# Nanobody design review: a Halobacterium DUF4258 protein

The target is a DUF4258 domain-containing protein from Halobacterium.

Target sequence: MSLSIPRDPSHYQLTIHAKQRRRERDIPLDAIAATIEEGEVRRTHKSGSRLFVGDVAGRDEPLGVVADVTDGDIQTVCWRTS

Starting nanobody, numbered sequentially along the chain: QVQLQESGGGLVQAGGSLTLSCAVSGLTFSDYAMGWFRQAPGKEREFVAAINSGGTGTYYTDSVKGRFTISRDNAKNTVFLQMNSLKPEDTAVYYCAAGETVGGRWSTRENDYDYWGQGTQVTVSS

The two are predicted to dock like this:
Amino acid sequence: MSLSIPRDPSHYQLTIHAKQRRRERDIPLDAIAATIEEGEVRRTHKSGSRLFVGDVAGRDEPLGVVADVTDGDIQTVCWRTS
Amino acid sequence: QVQLQESGGGLVQAGGSLTLSCAVSGLTFSDYAMGWFRQAPGKEREFVAAINSGGTGTYYTDSVKGRFTISRDNAKNTVFLQMNSLKPEDTAVYYCAAGETVGGRWSTRENDYDYWGQGTQVTVSS
Repeated sequence: MSLSIPRDPSHYQLTIHAKQRRRERDIPLDAIAATIEEGEVRRTHKSGSRLFVGDVAGRDEPLGVVADVTDGDIQTVCWRTS
Repeated sequence: QVQLQESGGGLVQAGGSLTLSCAVSGLTFSDYAMGWFRQAPGKEREFVAAINSGGTGTYYTDSVKGRFTISRDNAKNTVFLQMNSLKPEDTAVYYCAAGETVGGRWSTRENDYDYWGQGTQVTVSS
């Protein structure tokens, strides 16, 4: 068997930090969900963490969602400028 | 500042009905999942019902399925709980709660809700 990265948004919850970031950065909750469902998955520095990257309608910058995929905690969200 | 204010509680005979309302201000209501929780005397607060931000998805605890209906009016910033066929075991303080959830999805977990009302008492006599 191989491990799969959960793509169902119900696996994930926003941490207090991620809620603060999404408010500061004007990131819609449905964009976060769509990025988890359909975004490109990339590794991060932490072995249990992944970066989801997705395009968002009406924005030039893709959205990045950093989450621990084992406990479902979304650690931060940001618009990706580079 | 965020405020959630419940109303519509009271004393009712078993088999009766009540409608609870929760007026919400200080937030963009259409972004929030909403939930109702209740706490009976001497018990822990428990989940009752929740509705997603768009109003199209709902979830109920088993003991209230078929008797309670959660709904929302995003134009009026209000969430409702229609309670029918009330039983003495429904006696509790009922709390509304608002949460930022991924995709605006409903949740059964207290920790997903950021803002809470003061509660309204519902008492069902036999």

All structures and changes in binding described here are computed predictions, not measurements.

## CDR1 and CDR3 opposite target Leu29 and Arg22

The first trial combines D31Y in CDR1 with T101V in CDR3. Both original residues graze target Leu29, with Asp31 also near target Arg22 and Thr101 near target Leu14. Predicted affinity falls. The variant cannot be placed reliably on the target, and neither replacement can be singled out.

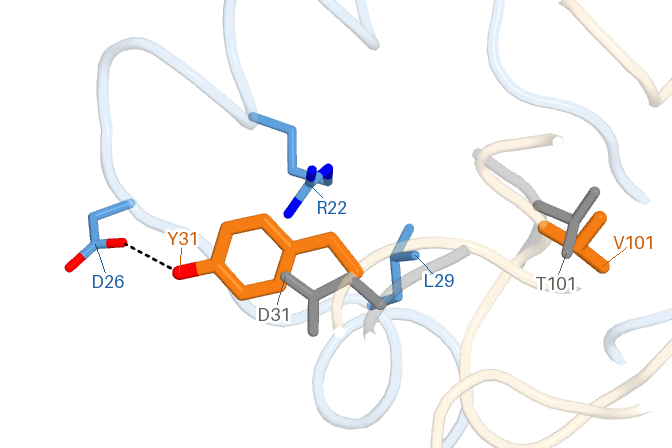
D31Y and T101V near target Arg22, Asp26 and Leu29, with old side chains gray, new ones orange and target residues blue. In every panel, a dashed line is a polar contact in that particular model; the discussion ignores those that don't recur across predictions.

Next come E100D and G103R. Binder Glu100 forms salt bridges with target Arg22 and Arg23, while Gly103 shares a backbone hydrogen bond with target Leu29. Predicted affinity is far lower, and the binding geometry becomes uncertain. The shorter acid may not reach both arginines, or the new arginine may crowd the loop.

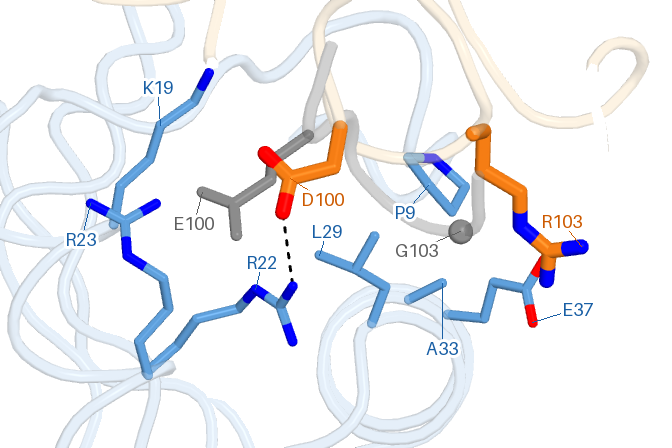
E100D and G103R with target Lys19, Arg22, Arg23 and Leu29.

G104L replaces a CDR3 glycine that only brushes target Leu29. Predicted affinity is lower. No dependable complex emerges, but the loop may need a backbone shape that glycine adopts more easily.

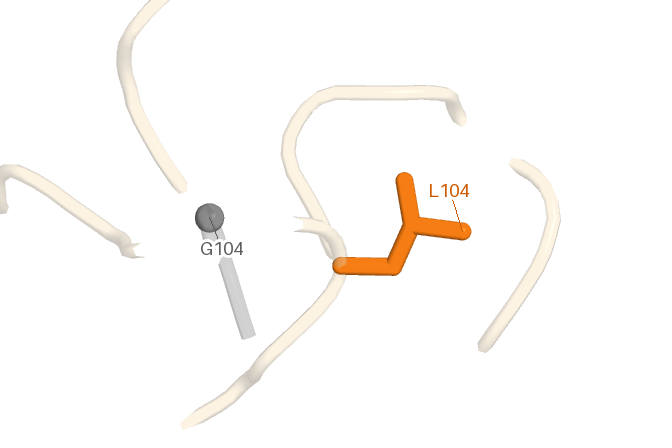
G104L laid onto the earlier design's pose, with no target residue close enough to draw.

D31I is paired with D114Q. Binder Asp31 makes only glancing contact, whereas Asp114 in CDR3 forms a salt bridge with target Lys19. Predicted affinity falls sharply, and the nanobody has no clear placement. Losing that charge pair is a plausible cause, though the replacements are not separated.

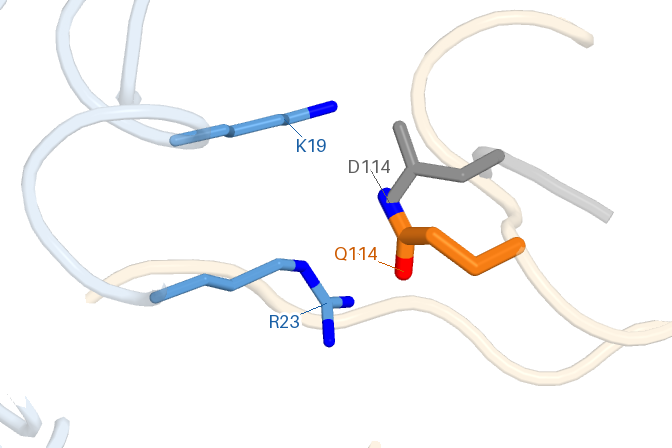
D114Q with target Lys19 and Arg23.

G103A adds just a methyl group where the binder's backbone bonds to target Leu29. The result is lower predicted affinity, without a trustworthy model of the complex. Even a small side chain may disturb this turn.

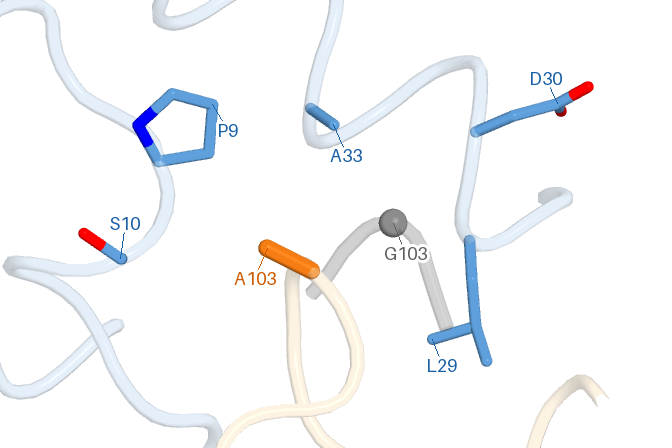
G103A with target Pro9, Ser10, Leu29 and Ala33.

## The ends of CDR3 and target Lys19

Still on the starting design, G99N replaces a glycine with no stable target contact. Predicted affinity rises, and the replacement is kept. Asn99 hydrogen-bonds to target Gln13 and Lys19, and its amide probably supplies an anchor that glycine cannot. Neighbouring contacts shift too: binder Asp31 and Glu100 settle against target Leu29, Val102 trades target Pro9 and Tyr12 for Ile32, and Gly103 loses its backbone bond.

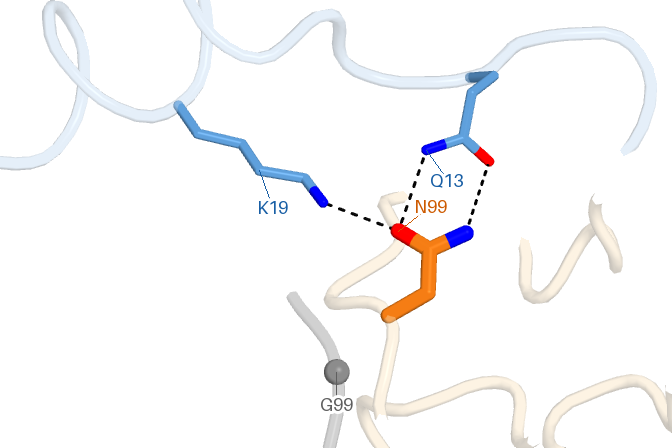
G99N with target Gln13 and Lys19.

D114E lengthens the binder acid that pairs with target Lys19. Predicted affinity is higher, making this the best design so far. Glu114 keeps that salt bridge and adds one to target Arg23, suggesting that extra reach suits this basic patch. Binder Tyr32 also gains a hydrogen bond to Arg23, and Val102 regains target Tyr12.

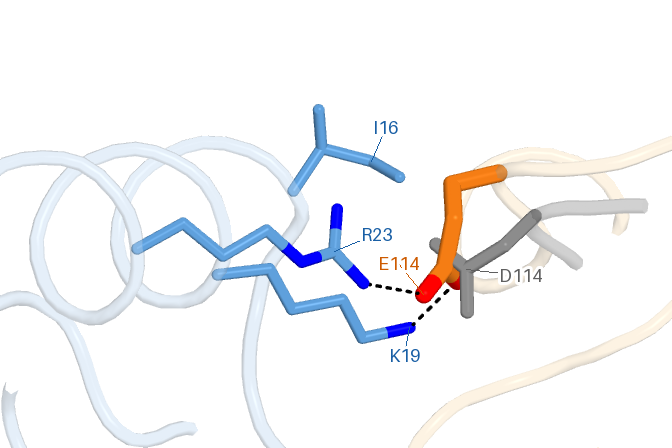
D114E with target Ile16, Lys19 and Arg23.

## Central CDR3 opposite target Gln13 and Asp73

R105I replaces an arginine that lies against target His11 and Gln13, hydrogen-bonding to the His11 backbone and to Gln13. Predicted affinity falls steeply. Ile105 touches only target Ser10, and binder Val102 loses target Tyr12. A hydrocarbon side chain cannot make the hydrogen bonds that this stretch appears to favor.

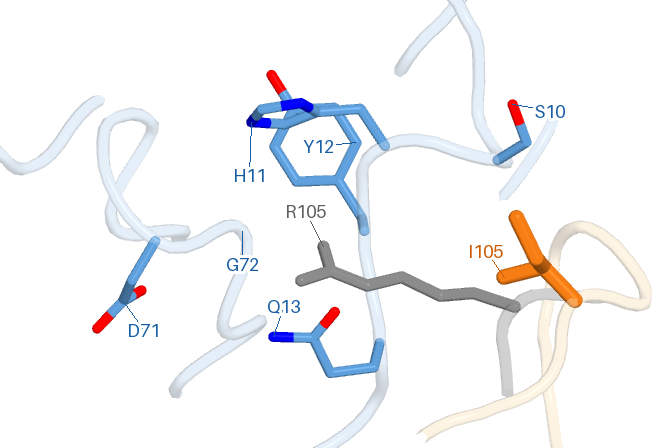
R105I with target Ser10, His11, Tyr12 and Gln13.

R109N and Y113L come together. Binder Arg109 forms a salt bridge with target Asp73, and Tyr113 skims target Ile16. The pair lowers predicted affinity. Asn109 has no lasting contact, Leu113 only grazes target Lys19, and Val102 loses target Tyr12. The missing salt bridge may outweigh new contacts from binder Asp112 to target Thr15 and Ile16.

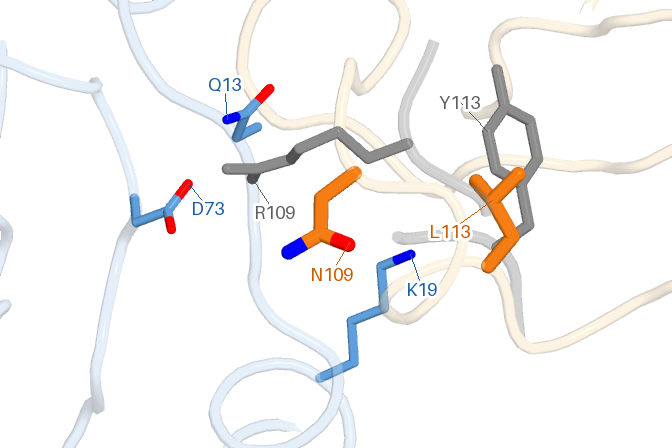
R109N and Y113L with target Gln13, Lys19 and Asp73.

R105H puts histidine in place of the arginine bonded to target His11 and Gln13. Predicted affinity is much lower. In this setting His105 merely rests against target Ser10, so the lost hydrogen bonds are again the likely cost.

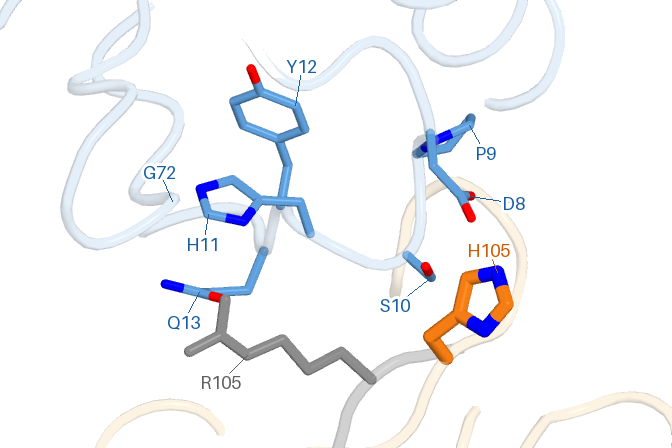
R105H with target Ser10, His11, Tyr12 and Gln13.

W106I changes a CDR3 tryptophan that has no persistent contact with the target. Predicted affinity rises, and Ile106 joins Asn99 and Glu114 in the best design so far. The isoleucine makes no stable contact either, but target Gln13 gains hydrogen bonding from binder Asn99 and packing from Asp112, while Val102 loses target Tyr12. The benefit is probably indirect, through how the loop sits.

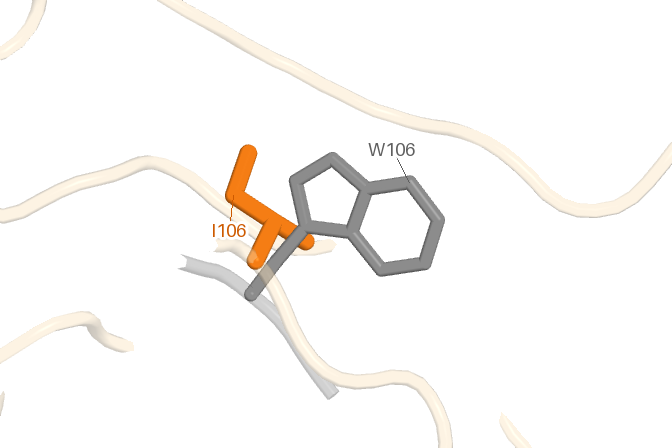
W106I, with no target residue close enough to draw.

R105Q is tried on this new background, where binder Arg105 lies along target Ser10, Tyr12 and Gln13 and bonds to the backbones of target His11 and Asp71. There is a large fall in predicted affinity. Gln105 makes only a hydrogen bond to target Gln13, which loses its contacts with binder Asn99 and Asp112. Polarity alone seems insufficient without packing and a hold on the target backbone.

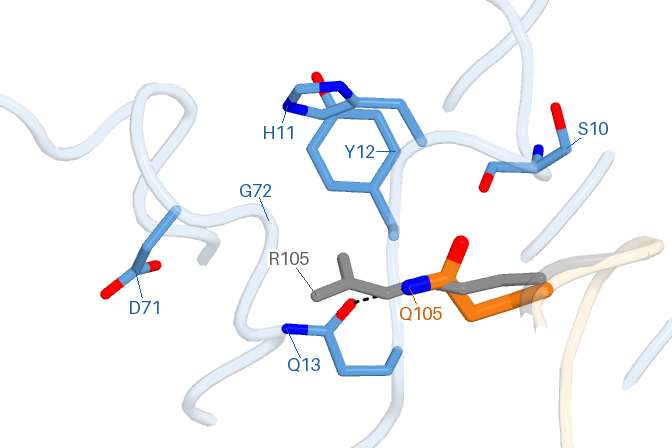
R105Q with target Ser10, His11, Tyr12, Gln13 and Asp71.

## Contacts at target Leu29, Asp73 and Lys19

D31W puts a bulky ring where the CDR1 aspartate rests against target Leu29. Predicted affinity is far lower. Trp31 still touches Leu29, so the contacts do not explain the loss.

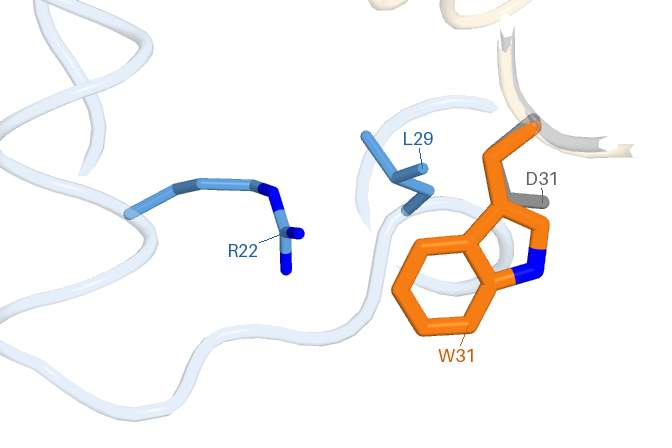
D31W with target Arg22 and Leu29.

R109Y replaces the binder arginine paired with target Asp73. Predicted affinity falls. Tyr109 finds no steady partner, and because this replacement stands alone, it supports the inference that the salt bridge contributes.

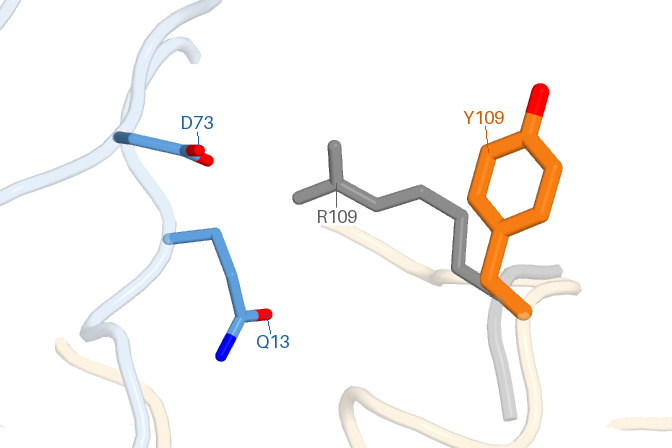
R109Y with target Gln13 and Asp73.

N99D turns the amide that bonds to target Gln13 and Lys19 into an acid. Predicted affinity comes out lower. Asp99 forms a salt bridge with Lys19 but gives up Gln13. Binder Arg105 bonds to Gln13 and releases the target backbone, while Val102 loses target Leu14. The new charge pair apparently does not repay the disturbed network.

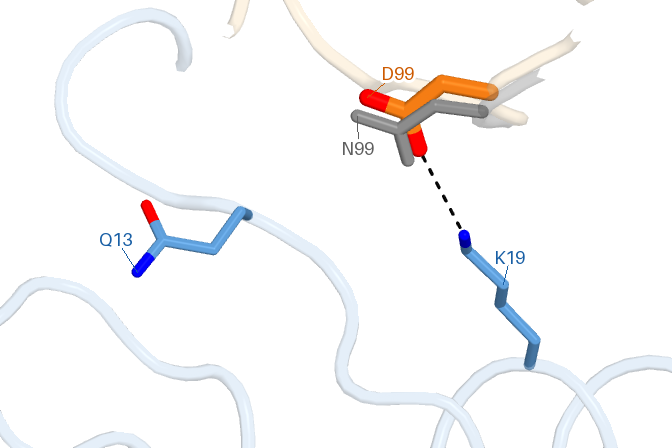
N99D with target Gln13 and Lys19.

## Loop contacts from target Pro9 to Gln13

D31L is combined with G103H. Binder Asp31 leans on target Leu29, and Gly103 now lightly touches target Pro9 and Ser10. Predicted affinity falls a long way, leaving no reliable placement. Both positions have resisted larger side chains in single replacements, so either could be responsible.

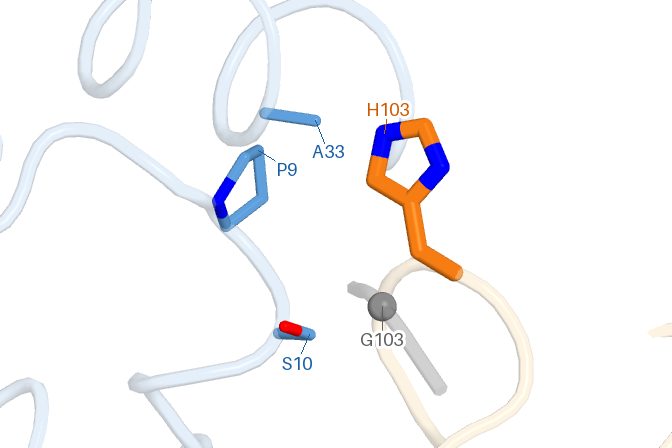
G103H with target Pro9, Ser10 and Ala33.

S107R and D112Q alter CDR3 residues beside target Gln13. Ser107 brushes it, while Asp112 sits against it and makes a backbone hydrogen bond to target Lys19. Predicted affinity is much lower, and the complex is too uncertain to read. Added bulk or a more positive loop near Lys19 could be the cause.

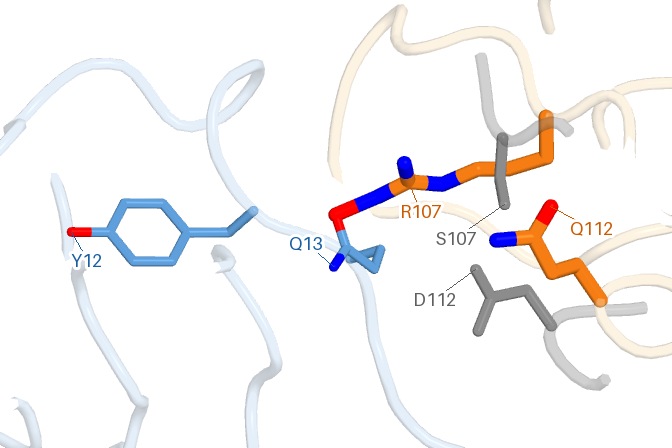
S107R and D112Q with target Tyr12 and Gln13.

D112N removes the charge from the same aspartate beside target Gln13 while roughly preserving its shape. Predicted affinity falls. Asn112 keeps the backbone bond to target Lys19, but both it and binder Asn99 lose Gln13. The acid may help organize this polar cluster.

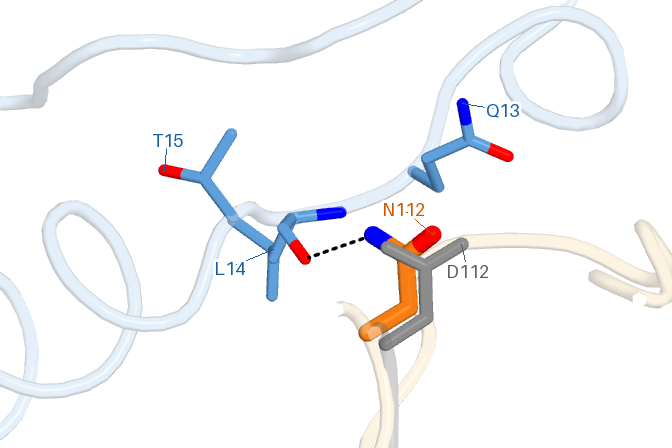
D112N with target Gln13, Leu14 and Thr15.

V102I and R105H are made together. Binder Val102 contacts target Leu14 and Ile32, while Arg105 lies along target Ser10, Tyr12 and Gln13 and bonds to the His11 and Asp71 backbones. Predicted affinity is higher, and both replacements are kept.

Ile102 nestles against target Pro9, Leu29 and Ala33. His105 preserves the arginine's packing and hydrogen-bonds to target Gln13 and the Ser10 backbone, bonds it lacked when tried alone. The larger hydrophobic residue may position the loop to suit histidine. However, W106I has also entered since that trial, and V102I is never tested alone, so no single replacement earns the credit.

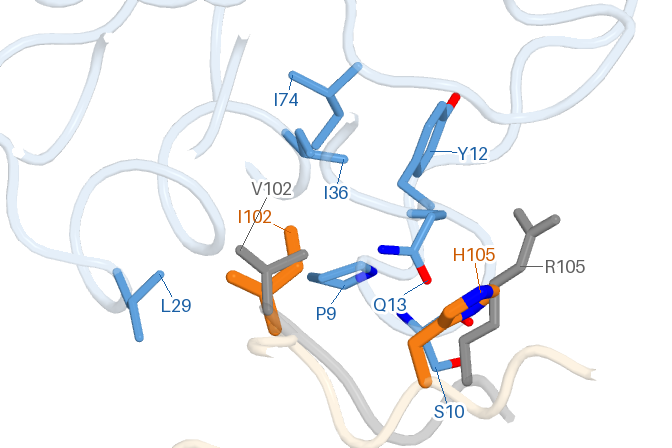
V102I and R105H with target Pro9, Ser10, Tyr12, Gln13 and Leu29.

## The whole interface

The best design overall carries G99N, V102I, R105H, W106I and D114E. Its predicted affinity is far higher than the starting nanobody's, and its interface is modelled with confidence.

Final sequence: QVQLQESGGGLVQAGGSLTLSCAVSGLTFSDYAMGWFRQAPGKEREFVAAINSGGTGTYYTDSVKGRFTISRDNAKNTVFLQMNSLKPEDTAVYYCAANETIGGHISTRENDYEYWGQGTQVTVSS

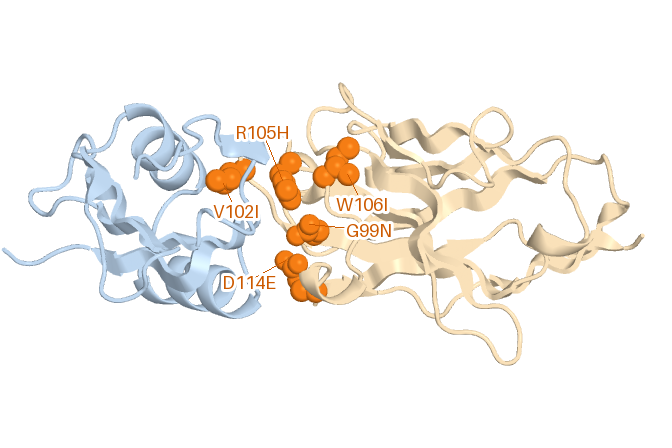
The final complex, with the target pale blue, the binder pale orange and side chains that differ from the start as orange spheres.

The predictions favor an interface carried mainly by CDR3, with acids facing the target's basic patch. Binder Glu100 pairs with target Arg22 and Arg23, and Glu114 with target Lys19, although its earlier bridge to Arg23 is absent from the final model. Binder Arg109 supplies the opposite charge for target Asp73. From CDR1, Tyr32 bonds to target Arg23 and Asp31 touches target Leu29.

Around target Gln13, the preferred binder residues are a neutral amide at 99 and an aspartate at 112. Position 105 appears to need a side chain that both packs and hydrogen-bonds to the target backbone. Arginine can do this, while histidine does so only in the design with Ile102 and Ile106. A branched hydrophobic residue at 102 suits target Pro9, Leu29 and Ala33, and isoleucine is favored over tryptophan at 106.

The predictions argue against replacing binder Gly103 or Gly104, putting large hydrophobic residues at 31, adding a negative charge at 99, or removing the charges at 109 and 112. They also favor judging CDR3 replacements in context, since one that lowers predicted affinity alone can belong to a combination that raises it.